User: The target is the preprotein translocase subunit SecB from Spirosoma.

Target sequence: MDNMADESAVTIGFQIKEIRVSSFTINESLMNEDAEIGFGILLQHLFDSEHNEQIVQVEIEAGTSPEQAPMVVLHSACHYHLTGYQDWLQSQPEEHRIPGILPSGLATALNSISISTTRGVLFERLRGTSLQNVVLPIVDPSAFQPAG

Starting minibinder: GESAEERLYRVAAEAIRADPALAERAQEILNEFGYRMPIRVRRDGSVASRSPSDLAEPVGVTAEELLRRLAQ

This is the structural model for those sequences.
Amino acid sequence: MDNMADESAVTIGFQIKEIRVSSFTINESLMNEDAEIGFGILLQHLFDSEHNEQIVQVEIEAGTSPEQAPMVVLHSACHYHLTGYQDWLQSQPEEHRIPGILPSGLATALNSISISTTRGVLFERLRGTSLQNVVLPIVDPSAFQPAG
Amino acid sequence: GESAEERLYRVAAEAIRADPALAERAQEILNEFGYRMPIRVRRDGSVASRSPSDLAEPVGVTAEELLRRLAQ
Repeated sequence: MDNMADESAVTIGFQIKEIRVSSFTINESLMNEDAEIGFGILLQHLFDSEHNEQIVQVEIEAGTSPEQAPMVVLHSACHYHLTGYQDWLQSQPEEHRIPGILPSGLATALNSISISTTRGVLFERLRGTSLQNVVLPIVDPSAFQPAG
Repeated sequence: GESAEERLYRVAAEAIRADPALAERAQEILNEFGYRMPIRVRRDGSVASRSPSDLAEPVGVTAEELLRRLAQ
């Protein structure tokens, strides 16, 4: 925690408060034993300024072809309470004080945790199905950030 | 260069600074921004193929669309 020793720094703490699954659908009749499986990962941030919560929504689609309905759709949300966020936000230059903006390191961490949590949810939801051997691959969480 | 996300947030900040009453509506529009990453895997779970530049693509709302919607 070397960053906590910088007396001029304002830090943001976070805790996961809730994991919700808003939808899960599966259609095993679309399964093709020989086909590769394509995943789509959609990742979105919502900020609840009233409660200082960041909500990271993850949607997973899995299927054999983008032209056909997906075999699996999972939509999850991880809710994080952010401590010290308002103080950190007020410490930013005025042109950067937008509710919901996060330092890139925190955004990467929340993305990583949320994707990993969703991988576990997906794995459990696929148990006992013909898709039980399908696991969301490890991805680089920094890939969900500006490339520049 | 400035990324699509950086441009979107900068434009939103400028709009809110010009008219603070827009802050809540701008936040709702910003919540539509996201990243999408396609992945191909074989039946055994291994990654089938990837381009060297496989990165998540920005999706949802652009800076131009945010300005258009805020202008009503």

All structures and changes in binding here are computed, and none has been checked by measurement.

What does F33->L do? This binder loop residue only grazes target L43, Q44 and H45.

Advisor: The modelled interaction gets weaker, and the binder can no longer be placed reliably. Such light contacts don't explain that, though the ring may support the binder's own fold.

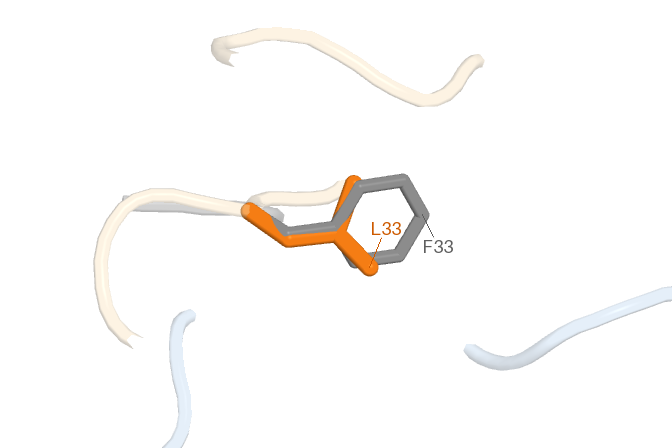
F33->L, with no target residue near enough to draw; close-ups show old side chains in gray, new ones in orange and target residues in blue. Throughout, dashed lines are the polar contacts of just the one model drawn; the discussion ignores those that don't recur across predictions.

User: And A48->V + L55->R? A48, on the binder's second strand, touches target E36, and loop residue L55 touches target A143.

Advisor: The modelled interaction gets stronger, and this variant becomes the parent sequence. Both contacts persist, while R55 also reaches target A147 and hydrogen-bonds to the backbone of S142 and Q145. Arginine's long, polar side chain plausibly suits those exposed carbonyls, but neither substitution is tested alone.

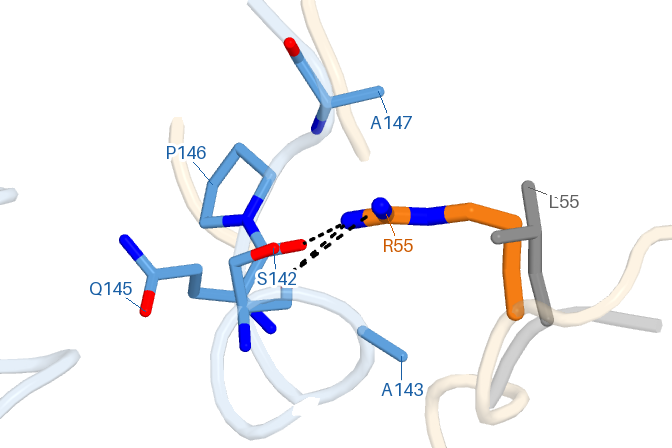
L55->R beside target S142, A143, Q145, P146 and A147.

User: What about R40->F + R50->N? First-strand R40 forms a salt bridge with target E36 and touches G38; second-strand R50 hydrogen-bonds to the target's I138 backbone.

Advisor: This pair weakens the modelled interaction. F40 only brushes target I37 and G38, and N50 makes no lasting contact. Losing either polar link could be responsible.

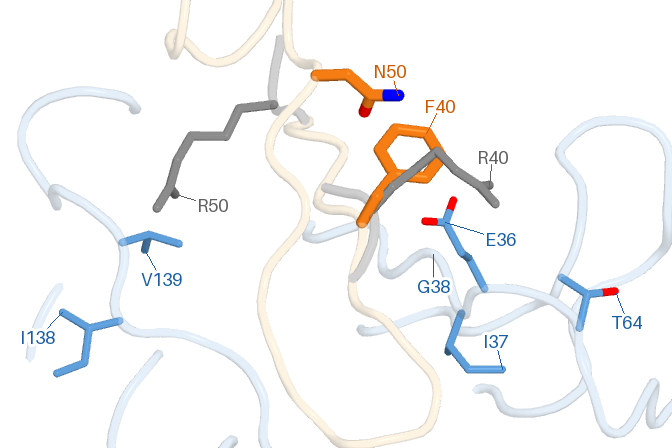
R40->F + R50->N with target E36, I37, G38, T64, I138 and V139.

User: Next is V41->I + A56->L. First-strand V41 pairs backbones with target I37 and nestles against I37, F39 and P137. Loop residue A56 pairs with target A143 and touches F144.

Advisor: The modelled interaction gets far weaker, with no dependable binding position. Extra bulk at either site may obstruct the close approach that backbone hydrogen bonds require.

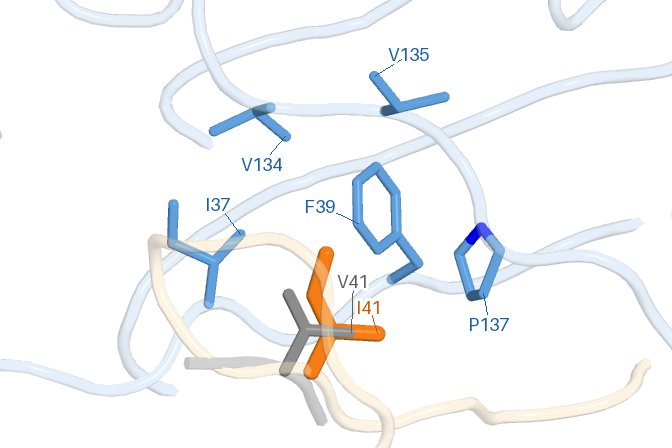
V41->I among target I37, F39, V134, V135 and P137.

User: What happens with S46->T, at a loop position without steady target contact?

Advisor: The modelled interaction strengthens, so T46 joins the parent sequence. It has no steady contact either, and binder R43 stops resting against target E33. The contacts don't explain the gain.

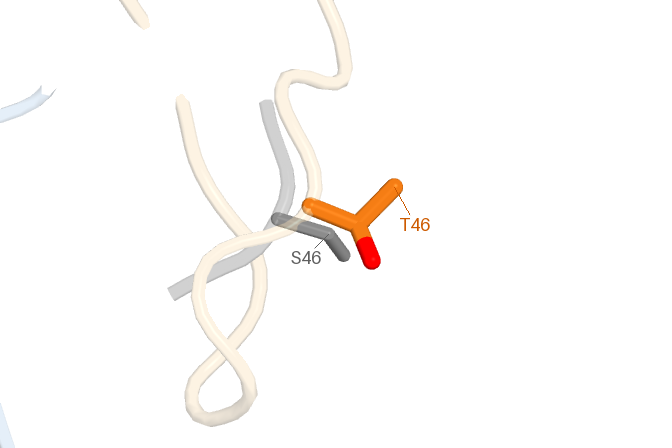
S46->T, with no target residue near enough to draw.

User: And N31->S + V48->K? N31, in the second helix, touches target L46, and V48 touches target E36.

Advisor: Here the modelled interaction gets weaker. S31 still meets L46, but K48 makes no steady contact, despite a charge opposite to E36's. Binder R36 also loses its salt bridge to target E61. A compact side chain may suit position 48 better, though S31 could contribute.

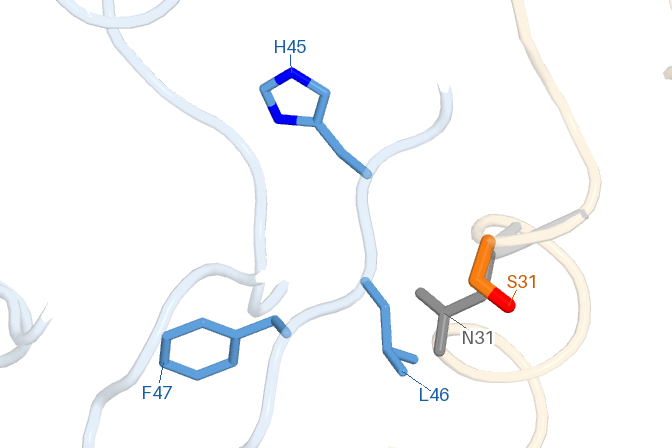
N31->S near target H45, L46 and F47.

User: What about M37->L + P38->R, in the first strand? M37 pairs backbones with target I41 and touches V139 and F144; P38 skims target F39.

Advisor: A stronger modelled interaction brings both substitutions into the parent sequence. L37 keeps the pairing and F144, while R38 only brushes target F39, G40 and E61. Binder R55 gains a hydrogen bond to the target's P146 backbone, though the R36 salt bridge and R50 hydrogen bond are absent. Removing proline, which lacks a backbone NH, may regularize the strand, but leucine's share can't be separated.

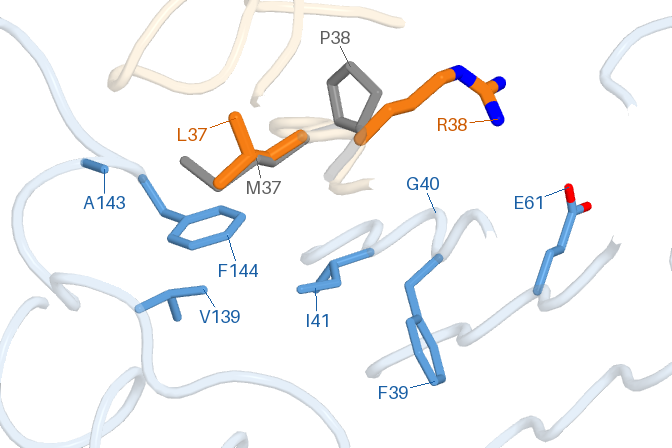
M37->L + P38->R with target F39, G40, I41, E61, V139, A143 and F144.

User: How does A56->T fare? The alanine pairs backbones with target A143 and touches F144.

Advisor: The modelled interaction weakens. T56 touches both residues and still hydrogen-bonds to A143, but no longer backbone to backbone. Neighboring binder R55 loses its bonds to target S142 and Q145. The branched side chain probably shifts this loop, consistent with a site that has little spare room.

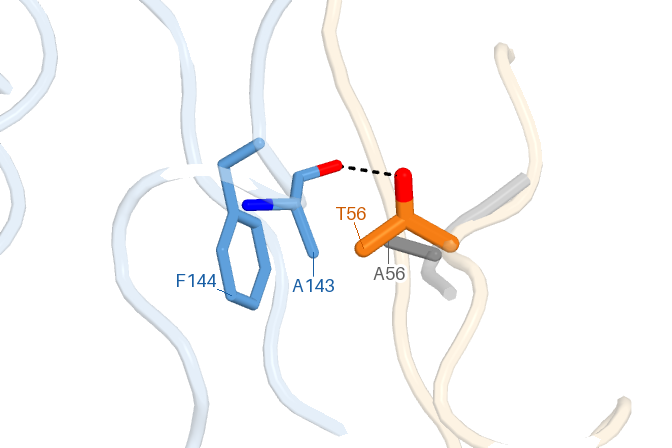
A56->T beside target A143 and F144.

User: Consider G34->I + L37->F, both in the first strand. G34 grazes target L42, L43 and Q44; L37 pairs with target I41 and touches F144.

Advisor: The modelled interaction becomes much weaker. I34 rests against L42 and Q44, and F37 adds target V139 and A143. However, binder E32 loses its hydrogen bond to target Q44, which binder N31 picks up, and binder Y35 leaves target Q145. Either bulkier residue may push the strand out of its preferred position.

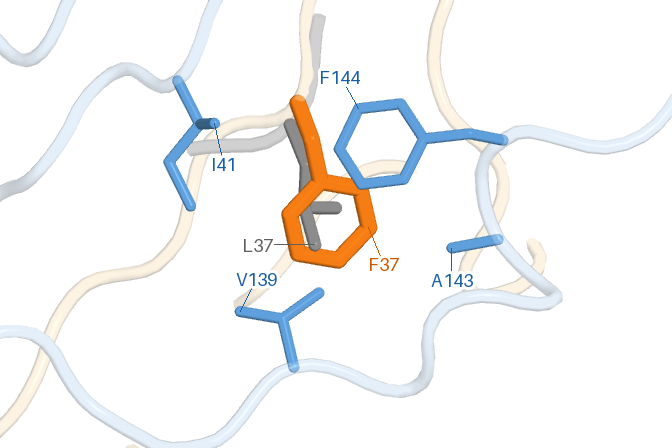
L37->F among target I41, V139, A143 and F144.

User: And N31->H, where asparagine touches target L46?

Advisor: The modelled interaction stays about the same, so the parent sequence keeps N31. Histidine retains L46 and adds a hydrogen bond to the target's F47 backbone, which may merely replace one with water.

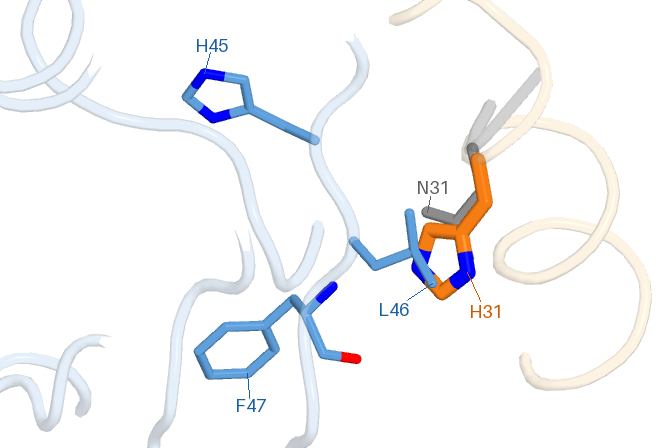
N31->H near target H45, L46 and F47.

User: What does E5->Q do? This first-helix residue lies against target P146.

Advisor: It leaves the modelled interaction essentially unchanged and isn't carried forward. Q5 still touches P146, suggesting that this contact doesn't depend on charge.

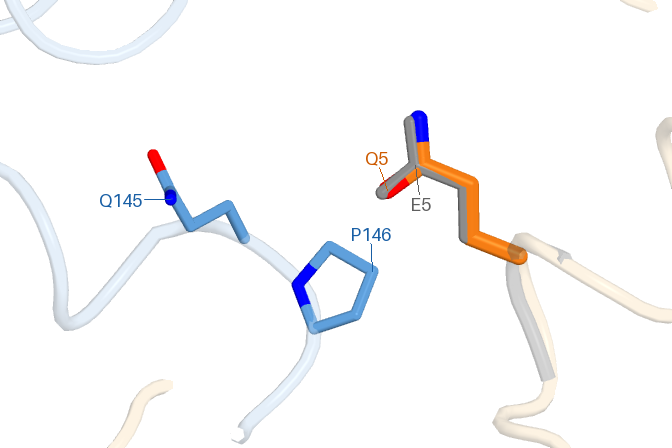
E5->Q beside target Q145 and P146.

User: What about R40->Q + A56->E? R40 now has its salt bridge to target E36 and a hydrogen bond to the T64 backbone; A56 still meets target A143 and F144.

Advisor: The modelled interaction gets far weaker, and no trustworthy complex emerges. Glutamine cannot form the salt bridge, and glutamate brings bulk and charge to an apparently tight, nonpolar site. Either could account for it.

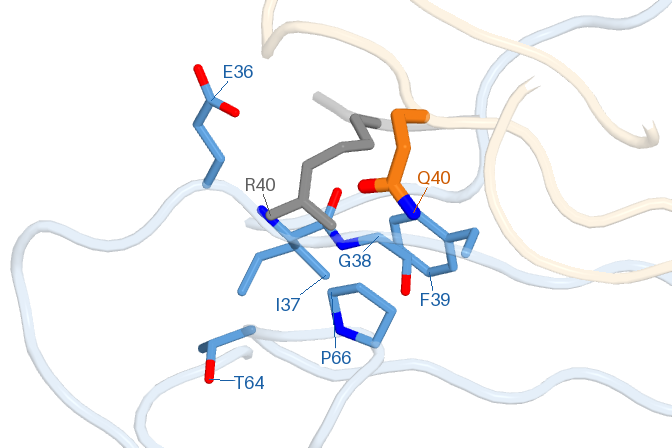
R40->Q, laid onto the parent's pose, with target E36, I37, G38, F39, T64 and P66.

User: And V41->I + R43->A? V41 sits against target I37, F39 and P137. Loop residue R43 hydrogen-bonds to the target backbone at N32 and E33 and touches A35 and I37.

Advisor: The result is a weaker modelled interaction. I41 keeps the backbone pairing, F39 and P137, but no longer nestles against I37. A43 only brushes E33 and A35. Losing arginine's hydrogen bonds is a plausible cost, though isoleucine may also fit less well.

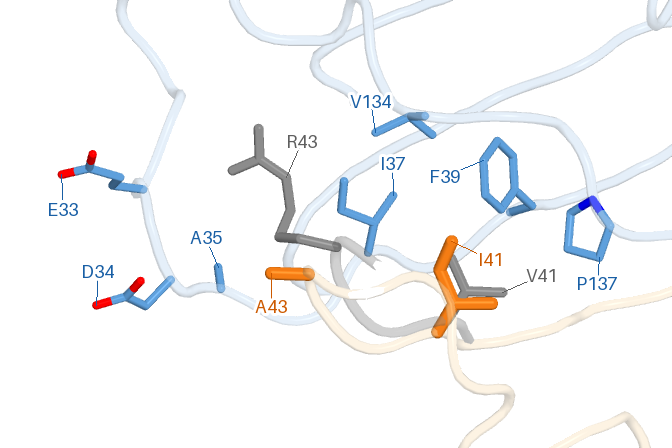
V41->I + R43->A with target E33, D34, A35, I37, F39, V134 and P137.

User: What does V41->L do alone to that site by target I37, F39 and P137?

Advisor: It weakens the modelled interaction. Like isoleucine, leucine preserves the backbone pairing and touches F39 and P137, but gives up the close fit against I37. With this substitution isolated, the likely reading is that valine's smaller size suits the site.

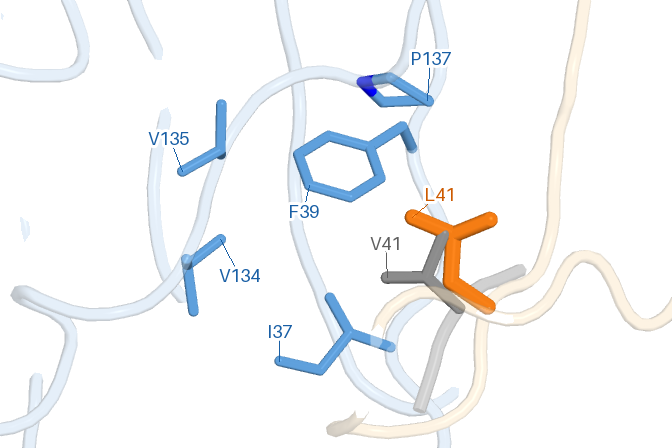
V41->L among target I37, F39, V134, V135 and P137.

User: What about R36->A + I39->R, in the first strand? R36 now only skims target I41 and L42, while I39 pairs backbones with target F39 and touches P137 and V139.

Advisor: The modelled interaction is far weaker, and the binder's placement becomes uncertain. Forcing a charge into the hydrophobic patch around position 39 is the likelier cause, although A36 isn't tested separately.

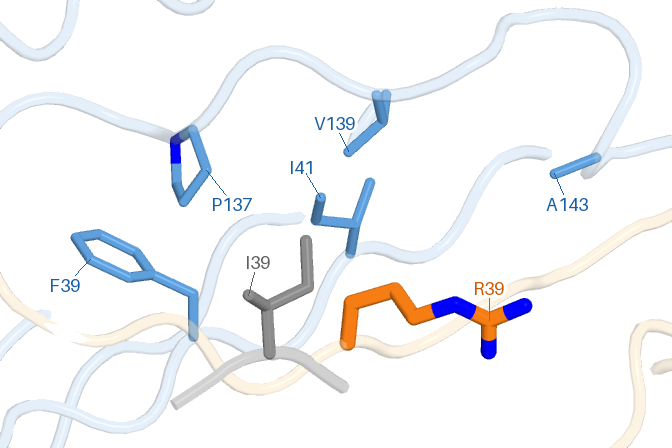
I39->R, laid onto the parent's pose, with target F39, I41, P137, V139 and A143.

User: And Y35->E + R42->K? First-strand Y35 pairs backbones with target L43 and lies against F144 and Q145; loop residue R42 grazes target E36.

Advisor: The modelled interaction gets much weaker. E35 only brushes target Q44, and K42 skims target F39 and P137. The binder's R40 salt bridge and its E5 and R55 contacts with target P146 disappear too. Losing the aromatic ring probably dislodges the strand, though K42 may contribute.

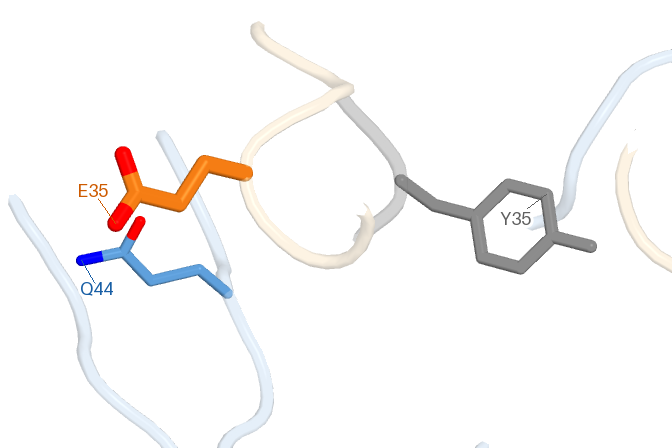
Y35->E near target Q44, with the parent binder laid onto the variant's pose.

User: Which design comes out best, and what does this target want?

Advisor: The best carries M37->L + P38->R + S46->T + A48->V + L55->R. Its modelled interaction is far stronger than the starting design's, and its interface is predicted with confidence.

Final sequence: GESAEERLYRVAAEAIRADPALAERAQEILNEFGYRLRIRVRRDGTVVSRSPSDRAEPVGVTAEELLRRLAQ

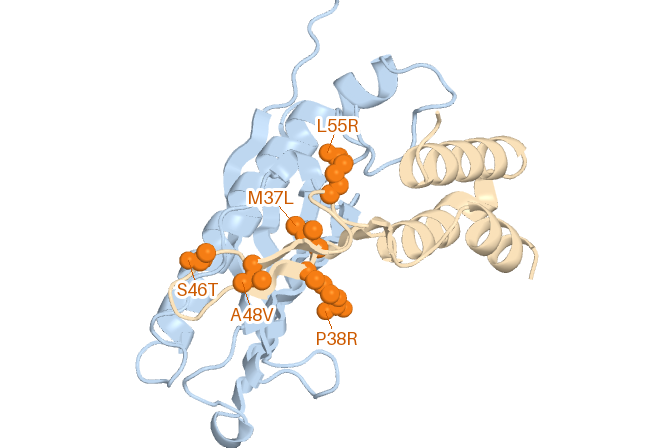
The whole final complex, with the target in pale blue, the binder in pale orange and side chains that differ from the start as orange spheres.

The predictions favor a binder strand whose positions 35, 37, 39 and 41 pair with the backbone of target L43, I41, F39 and I37. Their side chains cover hydrophobic target surface: tyrosine at 35 and leucine at 37 against F144, isoleucine at 39 against P137 and V139, and valine at 41 against I37, F39 and P137. Binder Y9 and A13 add nonpolar contact with target I98.

Around that core, they favor arginine at binder position 40 for target E36, and at 43 and 55 for exposed target backbone. Position 56 suits alanine, which pairs with target A143. The best design also keeps F33 and has R38, T46 and V48, whose contacts reveal little about their value. Binder positions 5 and 31 tolerate glutamine and histidine, respectively, without predicted gain.

The clearest things to avoid are L41, T56 and L33, each of which weakens the modelled interaction alone. Paired substitutions also argue against charge at 35 or 39, extra bulk at 34 or 37, and removing arginine at 40 or 43.